Nanobody substitutions against a UBP-type domain

The surface this nanobody covers on its target, a UBP-type domain-containing protein, is a patch of strands and loops where tryptophans and a leucine lie among charged and polar side chains. The structures and effects below come from a computational model, so treat them as likely but untested predictions.

Target sequence: MTQPRWRAEPVDGHQPVCTHQPGLPEPVSVAAATECEDCVREGTSWVHLRRCLACQHVGCCDSSPQRHATSHWQAATHPVVASAEPGERWAWCYADEVLLVPAS

Starting nanobody: QVQLQESGGGLVQAGGSLRLSCTTSGFTLSIINSSWFRQAPGEEREFVGAIDWIDGITDYADSVKGRFTISRDNAKNTFYLQMNSLKTEDTAVYYCARLFSSRGPPDPYVWGQGTQVTVSS

Here is the predicted structure of the unmutated complex.
Amino acid sequence: MTQPRWRAEPVDGHQPVCTHQPGLPEPVSVAAATECEDCVREGTSWVHLRRCLACQHVGCCDSSPQRHATSHWQAATHPVVASAEPGERWAWCYADEVLLVPAS
Amino acid sequence: QVQLQESGGGLVQAGGSLRLSCTTSGFTLSIINSSWFRQAPGEEREFVGAIDWIDGITDYADSVKGRFTISRDNAKNTFYLQMNSLKTEDTAVYYCARLFSSRGPPDPYVWGQGTQVTVSS
Repeated sequence: MTQPRWRAEPVDGHQPVCTHQPGLPEPVSVAAATECEDCVREGTSWVHLRRCLACQHVGCCDSSPQRHATSHWQAATHPVVASAEPGERWAWCYADEVLLVPAS
Repeated sequence: QVQLQESGGGLVQAGGSLRLSCTTSGFTLSIINSSWFRQAPGEEREFVGAIDWIDGITDYADSVKGRFTISRDNAKNTFYLQMNSLKTEDTAVYYCARLFSSRGPPDPYVWGQGTQVTVSS
């Protein structure tokens, strides 16, 4: 059975290329999150949550003061983060700077 | 600039139904996700439901499952919230929100102005 996978979505009409899709968890299996552990430890706040698809680290989005998800990418070099918000099924590849969405 | 406009709010008796619409104008980017949120006085805004614009799959908060349905009209770039079996606890300002493609991680949402839904006993 073919499982649903991620595909790179065109941005500004540009054909996107991403080499980091193999080995990612299925889009339907990405769990929502309730807190950014780094924010809790530091006493800071988050706006939206992101889940690293390599190690499951949950960090806060770039609209948050500390931007822990981007800091995690910079430190661990794990290229793909998914939204961990309810009702969102997208991921972002930091290395290739492309949006990933569920393949139909 | 991208603008979202809700319509269809109003006063309704408990057990009744109401249909909200959200129409988007002034955009050039692709829609990724379309969502409904609500906020009652003195409370934080809460997620109601969403439709993934790419695959059409919907997701709902537990408090509204089975009563609320999200649908879309791709040709009109409009999506809807059908609210059935309304309860007084559904009284809130309802906001539509949409996430568009960008050159960075998608965030933040573009929000509508909100429409009042009041459910009387």

Numbering runs sequentially along each chain, not by an antibody scheme. Substitutions are always in the binder, and each mutant is compared with its parent, the best design so far.

1. Asn33→Phe + Gly104→Arg + Pro105→Ser. Asn33 in CDR1 hydrogen-bonds to the backbone of target Gly87, while in CDR3 Gly104 grazes target Trp92 and Pro105 rests against it. I'd call this set a predicted loser for binding. The binder shifts, Phe33 finds no lasting partner and Ser105 only skims the surface, though Arg104 bonds to the backbone of target Glu97. That bond probably cannot repay the losses, but the blame can't be divided.

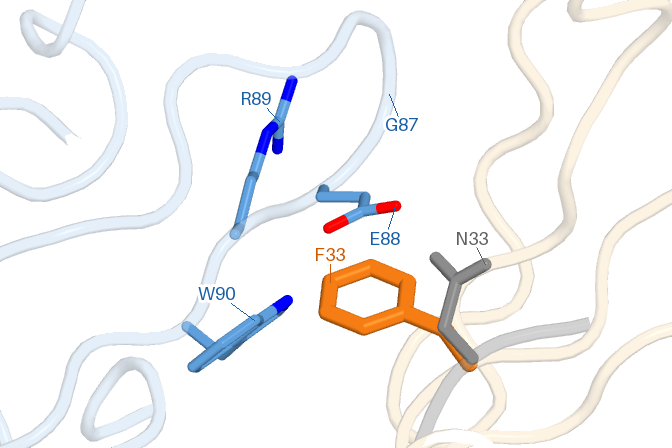
Asn33→Phe beside target Gly87, Glu88, Arg89 and Trp90, with the old side chain gray, the new one orange and target residues blue. These views use one predicted model apiece and draw its polar contacts as dashes; some don't hold up in repeat predictions, and the text doesn't count them.

2. Pro105→Gly removes the ring that lies against target Trp92. If this substitution were made, binding would probably be compromised. Gly105 hardly reaches the tryptophan, the binder moves, and its Asn33, Phe47 and Ala50 lose contacts with target Pro86 and Gly87. Proline likely supplies both a nonpolar surface and a stiff backbone that positions the rest of the interface.

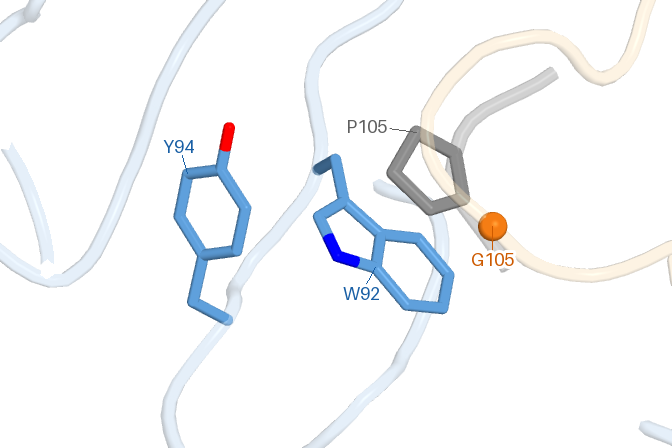
Pro105→Gly with target Trp92 and Tyr94.

3. Pro105→Gly + Tyr109→Ile. Besides the proline on target Trp92, this replaces a CDR3 tyrosine that leans on target His48 and Glu88 and hydrogen-bonds to the latter. The mutant is predicted to bind far less tightly than the parent, and it has no reliable placement on the target. Since it fares worse than Pro105→Gly alone, the tyrosine's ring or hydroxyl seems to matter, at least once the proline is gone.

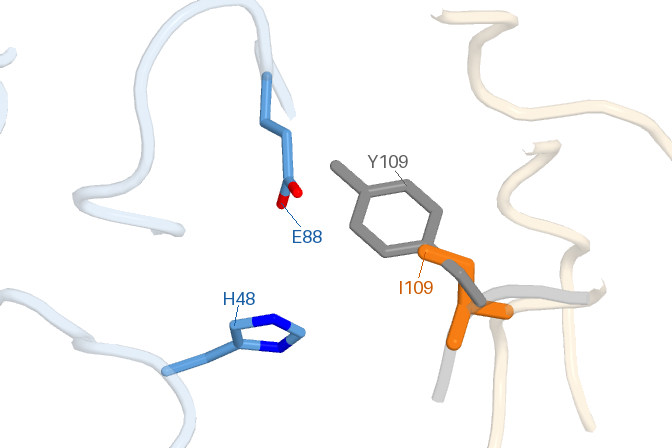
Tyr109→Ile, overlaid on the parent's pose, with target His48 and Glu88.

4. Asp107→Glu. This CDR3 aspartate forms a salt bridge with target Arg50 and hydrogen bonds with target His48 and Ser63. What the substitution does to predicted binding is strengthen it. Glu107 keeps the Arg50 and Ser63 interactions and adds contact with target Cys61, while binder Asp55 meets target Pro102. The extra methylene may seat the same charge more comfortably in this version of the loop. This mutant becomes the parent.

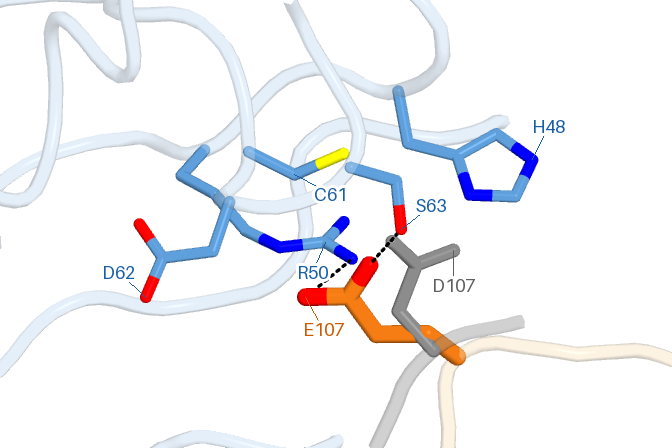
Asp107→Glu among target His48, Arg50, Cys61, Asp62 and Ser63.

5. Asp52→Gln + Gly104→Ile. Asp52 in CDR2 sits against target Arg89, and Gly104 brushes target Trp92. Here is the call for the pair: predicted binding is sharply down. Ile104 does contact Trp92, but Gln52 only grazes target Arg7, and the repositioned binder loses contacts with target Pro86, Gly87 and Trp90. Either losing the acid near Arg89 or forcing a branched residue into a glycine position could be responsible.

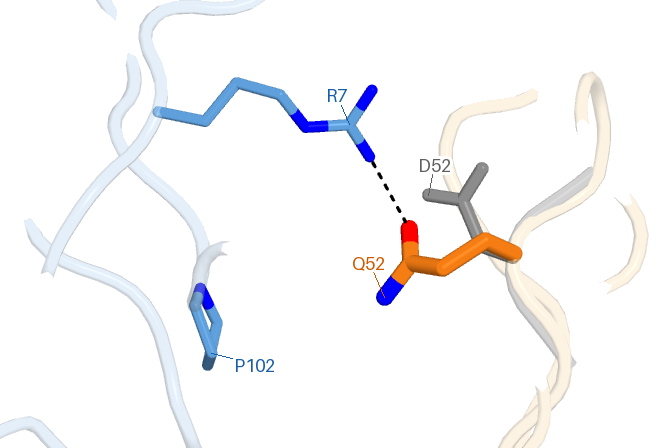
Asp52→Gln with target Arg7 and Pro102, the parent overlaid on the mutant's pose.

6. Asp52→Ser + Ser101→Ala + Tyr109→Trp. Asp52 contacts target Arg89, Ser101 in CDR3 skims target Glu9 and Leu99, and Tyr109 hydrogen-bonds to target Glu88. I'd call these roughly neutral for predicted binding, so the parent stays. Ser52 makes only glancing contact, Ala101 meets target Val11, and Trp109 lies against target His48 and Glu88, bonding to the histidine. Another aromatic hydrogen-bond donor seems acceptable at 109, although gains and losses may be cancelling.

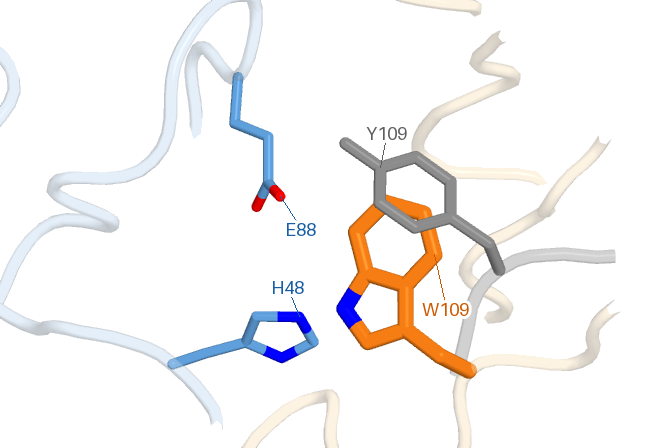
Tyr109→Trp beside target His48 and Glu88.

7. Asp55→Gly + Pro105→Gly + Glu107→Asp. Asp55 in CDR2 pairs with target Arg89 and touches target Pro102, Pro105 covers target Trp90 and Trp92, and Glu107 engages target Arg50, Cys61 and Ser63. If these substitutions were made, binding would probably be severely compromised. No dependable pose emerges. Pro105→Gly was already unfavorable alone, and giving up a salt bridge for another flexible glycine plausibly adds to the cost.

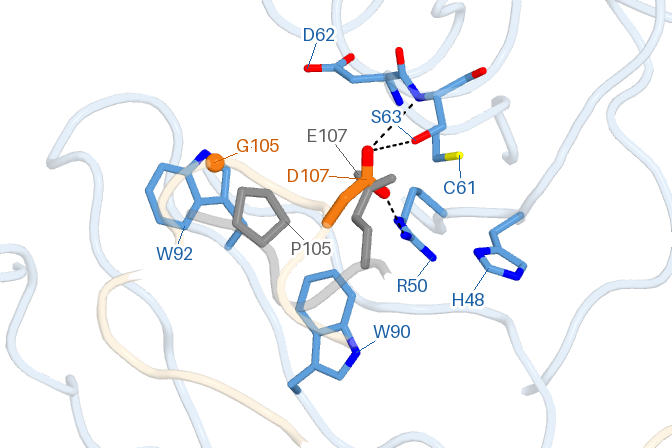
Glu107→Asp + Pro105→Gly with target residues including Arg50, Ser63, Trp90 and Trp92.

8. Ser30→Asn. This CDR1 serine only just reaches target Glu9. The modelled complex holds about as tightly as the parent's, and the substitution is not kept. Asn30 brushes target Glu9 and Pro10; elsewhere, binder Ile32 gains contact with target Leu99 while CDR2 loses some packing. Exchanging small, neutral polar residues at the rim probably offers the target little that is new.

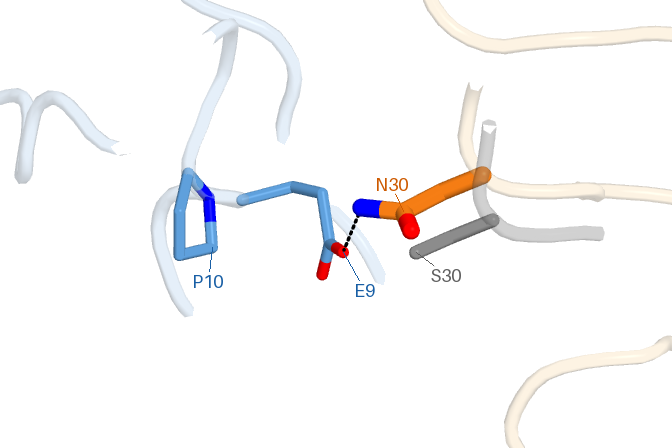
Ser30→Asn near target Glu9 and Pro10.

9. Arg103→Val + Pro105→Leu. Arg103 in CDR3 makes a salt bridge with target Asp12, and Pro105 rests on target Trp90 and Trp92. What this pair is expected to do to binding is weaken it greatly. The binder shifts, Val103 merely grazes target Val11, and Leu105 holds no stable contact. Being nonpolar is apparently not enough to stand in for proline, though the lost salt bridge may contribute too.

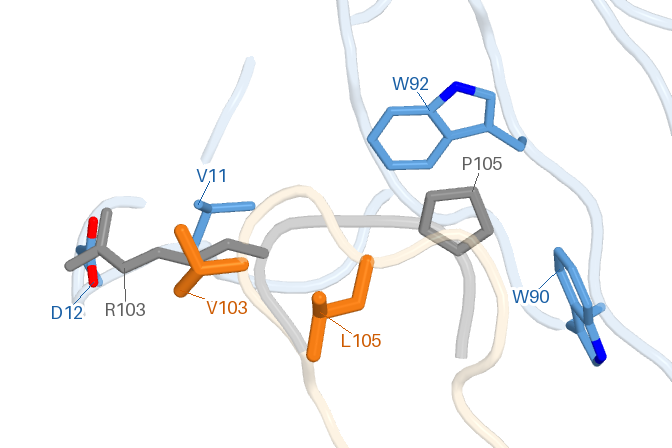
Arg103→Val + Pro105→Leu with target Val11, Asp12, Trp90 and Trp92.

10. Asp55→Tyr + Leu99→Tyr + Pro105→Gln. Asp55 pairs with target Arg89, the binder's Leu99 in CDR3 lies against target Glu88, and Pro105 sits on the two target tryptophans. Here is the call for this trio: computed binding is far down. The binder cannot be placed with confidence, so there are no contacts to explain it. My guess is that two bulky rings crowd the interface while the proline's support disappears.

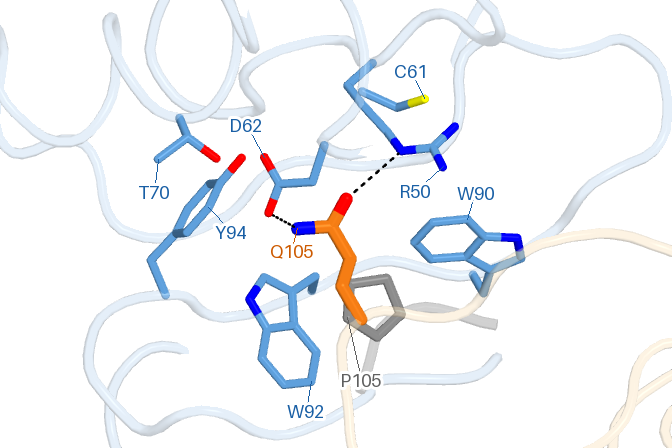
Pro105→Gln with target residues including Arg50, Trp90, Trp92 and Tyr94.

11. Ser30→Gly + Ser101→Gln + Pro105→Asp. Both serines lightly touch target Glu9, whereas Pro105 is seated on target Trp90 and Trp92. I'd call this combination a heavy loser for predicted binding. Again there is no trustworthy pose. A carboxylate is costly to strip of water against aromatic rings, which makes Asp105 my main suspect, without clearing the other two.

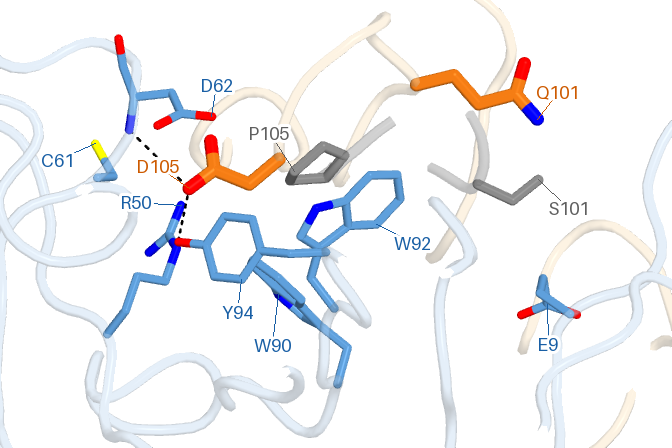
Pro105→Asp + Ser101→Gln with target residues including Glu9, Trp90 and Trp92.

12. Asn33→His + Ile57→Gly. Asn33 bonds to the backbone of target Gly87, and Ile57 in CDR2 lies along target Arg89. If both substitutions were made, binding would be expected to suffer badly. His33 touches target Gly87 and Glu88 without making the hydrogen bond, and Gly57 loses hold of the target. Asparagine may have a geometry that neither histidine nor phenylalanine reproduces, but losing the side chain at 57 could matter as much.

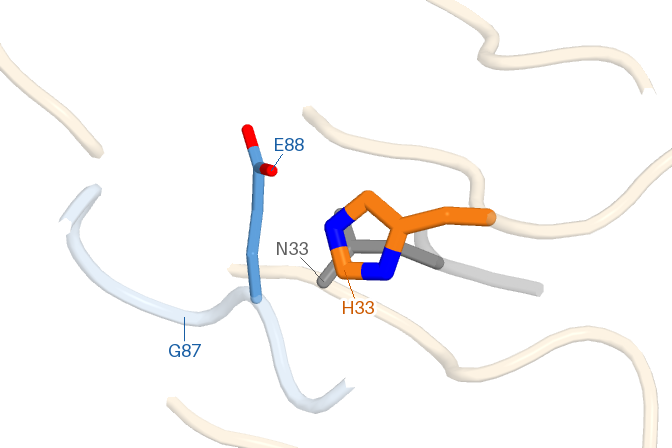
Asn33→His beside target Gly87 and Glu88.

13. Ser30→Arg + Pro108→Ala. Ser30 grazes target Glu9, and Pro108 in CDR3 has no consistent partner. The mutant is predicted to bind more tightly than the parent, and replaces it. Arg30 lies against Glu9 and forms a salt bridge with it, despite approaching the positive target Arg7, while Ala108 stays clear of the target. The new charge pair, which asparagine could not offer, is the likelier explanation, though Ala108 might help by relaxing the loop.

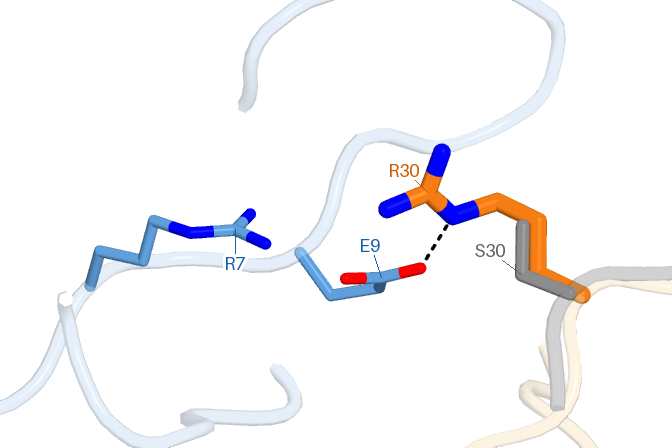
Ser30→Arg with target Arg7 and Glu9.

14. Ile32→Val + Leu99→Val. Ile32 in CDR1 presses on target Trp90, and binder Leu99 on target Glu88. What this pair does to modelled binding is weaken it substantially. Val32 contacts target Leu99 instead, Val99 scarcely reaches Trp90, and binder Arg30 loses its salt bridge. Each side chain is only one carbon smaller, which suggests that reach matters at one or both positions.

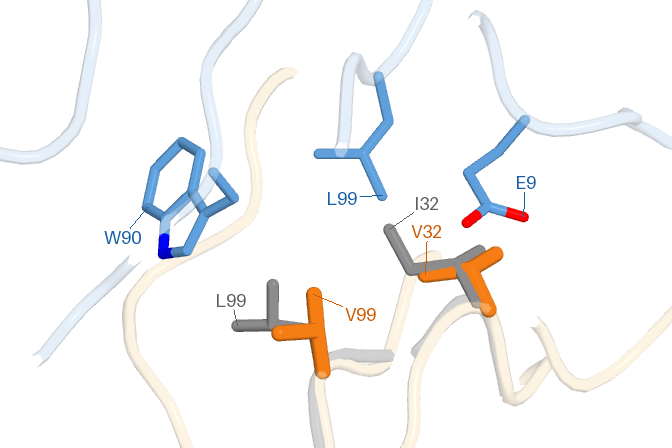
Ile32→Val + Leu99→Val with target Glu9, Trp90 and Leu99, the parent overlaid on the mutant's pose.

15. Ser101→Tyr + Pro105→Val + Glu107→Tyr. In this parent Ser101 contacts target Glu9, Pro105 covers both target tryptophans, and Glu107 pairs with target Arg50 while touching target His48 and Cys61. Here is the call for the three: expected binding is steeply down. Tyr101 rests on target Val11 and Leu99, and Tyr107 hydrogen-bonds to His48 and Arg50, but Val105 has no lasting contact. The new aromatic contacts apparently cannot make up for the proline and the salt bridge.

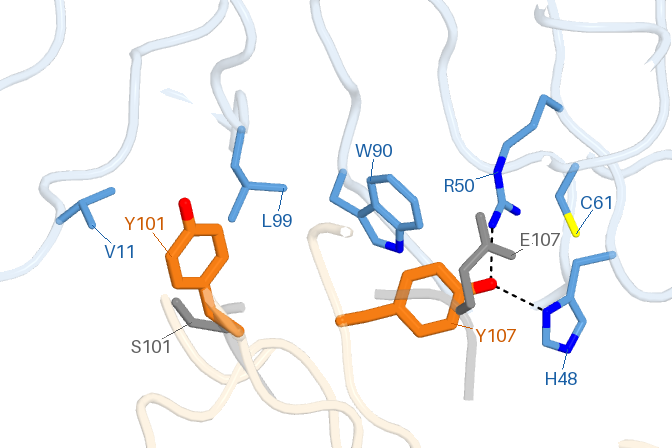
Glu107→Tyr + Ser101→Tyr with target residues including Val11, His48, Arg50 and Leu99, the parent overlaid on the mutant's pose.

16. Pro105→Gly + Glu107→Asp + Tyr109→Ile. The proline sits on target Trp90 and Trp92, the glutamate pairs with target Arg50, and the tyrosine bonds to target Glu88. I'd call this a predicted loser by a wide margin. No credible pose is found, just as in mutant 3, which has the same residues at these positions. Binder Arg30 and Ala108 seem unable to rescue that CDR3.

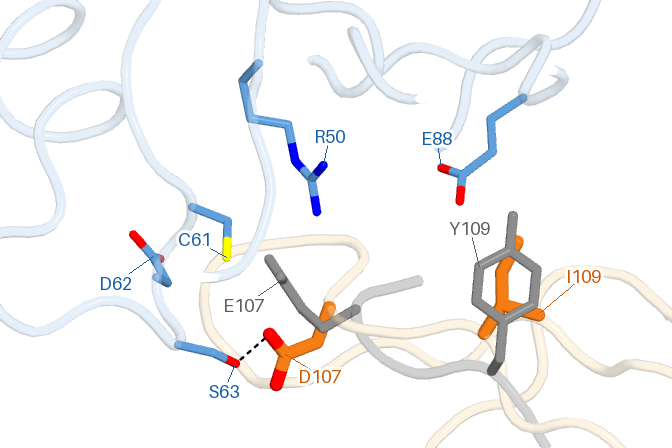
Glu107→Asp + Tyr109→Ile with target Arg50, Cys61, Asp62, Ser63 and Glu88.

17. Ile57→Arg + Glu107→Asp + Ala108→Asp. Ile57 lies along target Arg89, Glu107 engages target His48, Arg50 and Cys61, and Ala108 has no regular partner. If these substitutions were made, binding would be expected to improve, so they are kept. Arg57 stays against Arg89 despite their like charges, and Asp108 makes no stable contact. Asp107 retains Arg50 and Cys61 and bonds to both the side chain and backbone of target Ser63, while binder Pro106 gains a backbone bond to Arg50 and contact with target Trp92. A better-seated CDR3 is a plausible cause, but no single substitution can claim it.

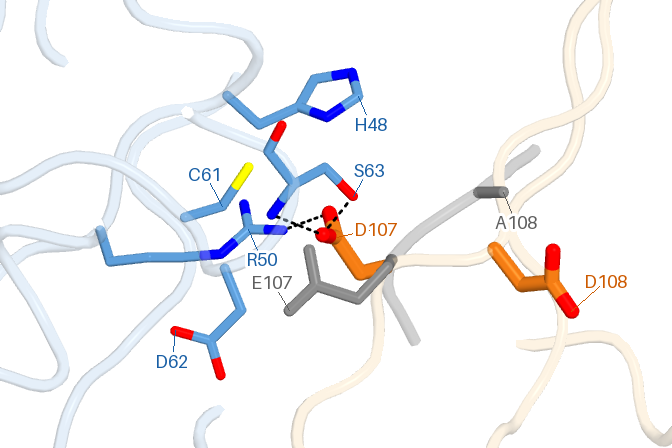
Glu107→Asp + Ala108→Asp with target His48, Arg50, Cys61, Asp62 and Ser63.

Mutant 17 is the best design overall, with a confidently modelled interface and predicted binding far better than the start. Its net changes are Ser30→Arg + Ile57→Arg + Pro108→Asp, since position 107 returns to aspartate.

Final nanobody: QVQLQESGGGLVQAGGSLRLSCTTSGFTLRIINSSWFRQAPGEEREFVGAIDWIDGRTDYADSVKGRFTISRDNAKNTFYLQMNSLKTEDTAVYYCARLFSSRGPPDDYVWGQGTQVTVSS

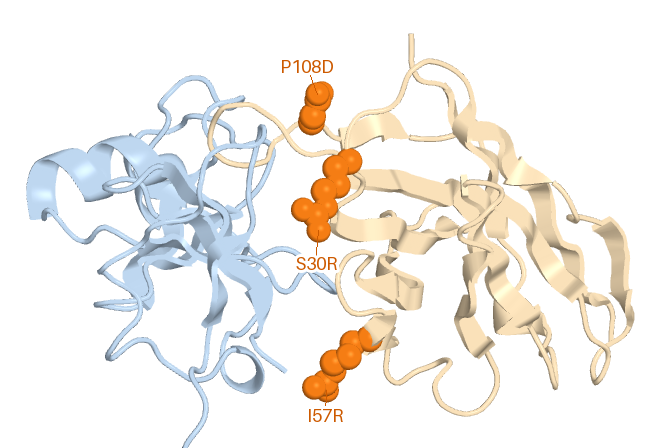
The whole final complex, with the target pale blue, the binder pale orange and side chains that differ from the start as orange spheres.

The predictions favor a binder that covers the target's Trp90 and Trp92 with Pro105, Pro106 and the full-length aliphatic side chains of its own Ile32 and Leu99. Around that core, they favor an acid at 107 facing target Arg50, with the choice of aspartate or glutamate apparently depending on the rest of the design. They also favor binder Asn33 at the backbone of target Gly87, supported by Phe47 and Ala50, and an aromatic hydrogen-bond donor at 109 beside target His48 and Glu88. At the rim, arginine at 30 suits target Glu9, and isoleucine or arginine at 57 can lie along target Arg89.

The clearest thing to avoid is replacing binder Pro105: every mutant lacking it is predicted to bind worse, although only glycine was tried alone. On the weaker evidence of combined substitutions, the predictions also disfavor shortening binder positions 32 and 99 together, rings at 33, glycine at 55 or 57, bulk at 104, loss of the acid at 107 and isoleucine at 109.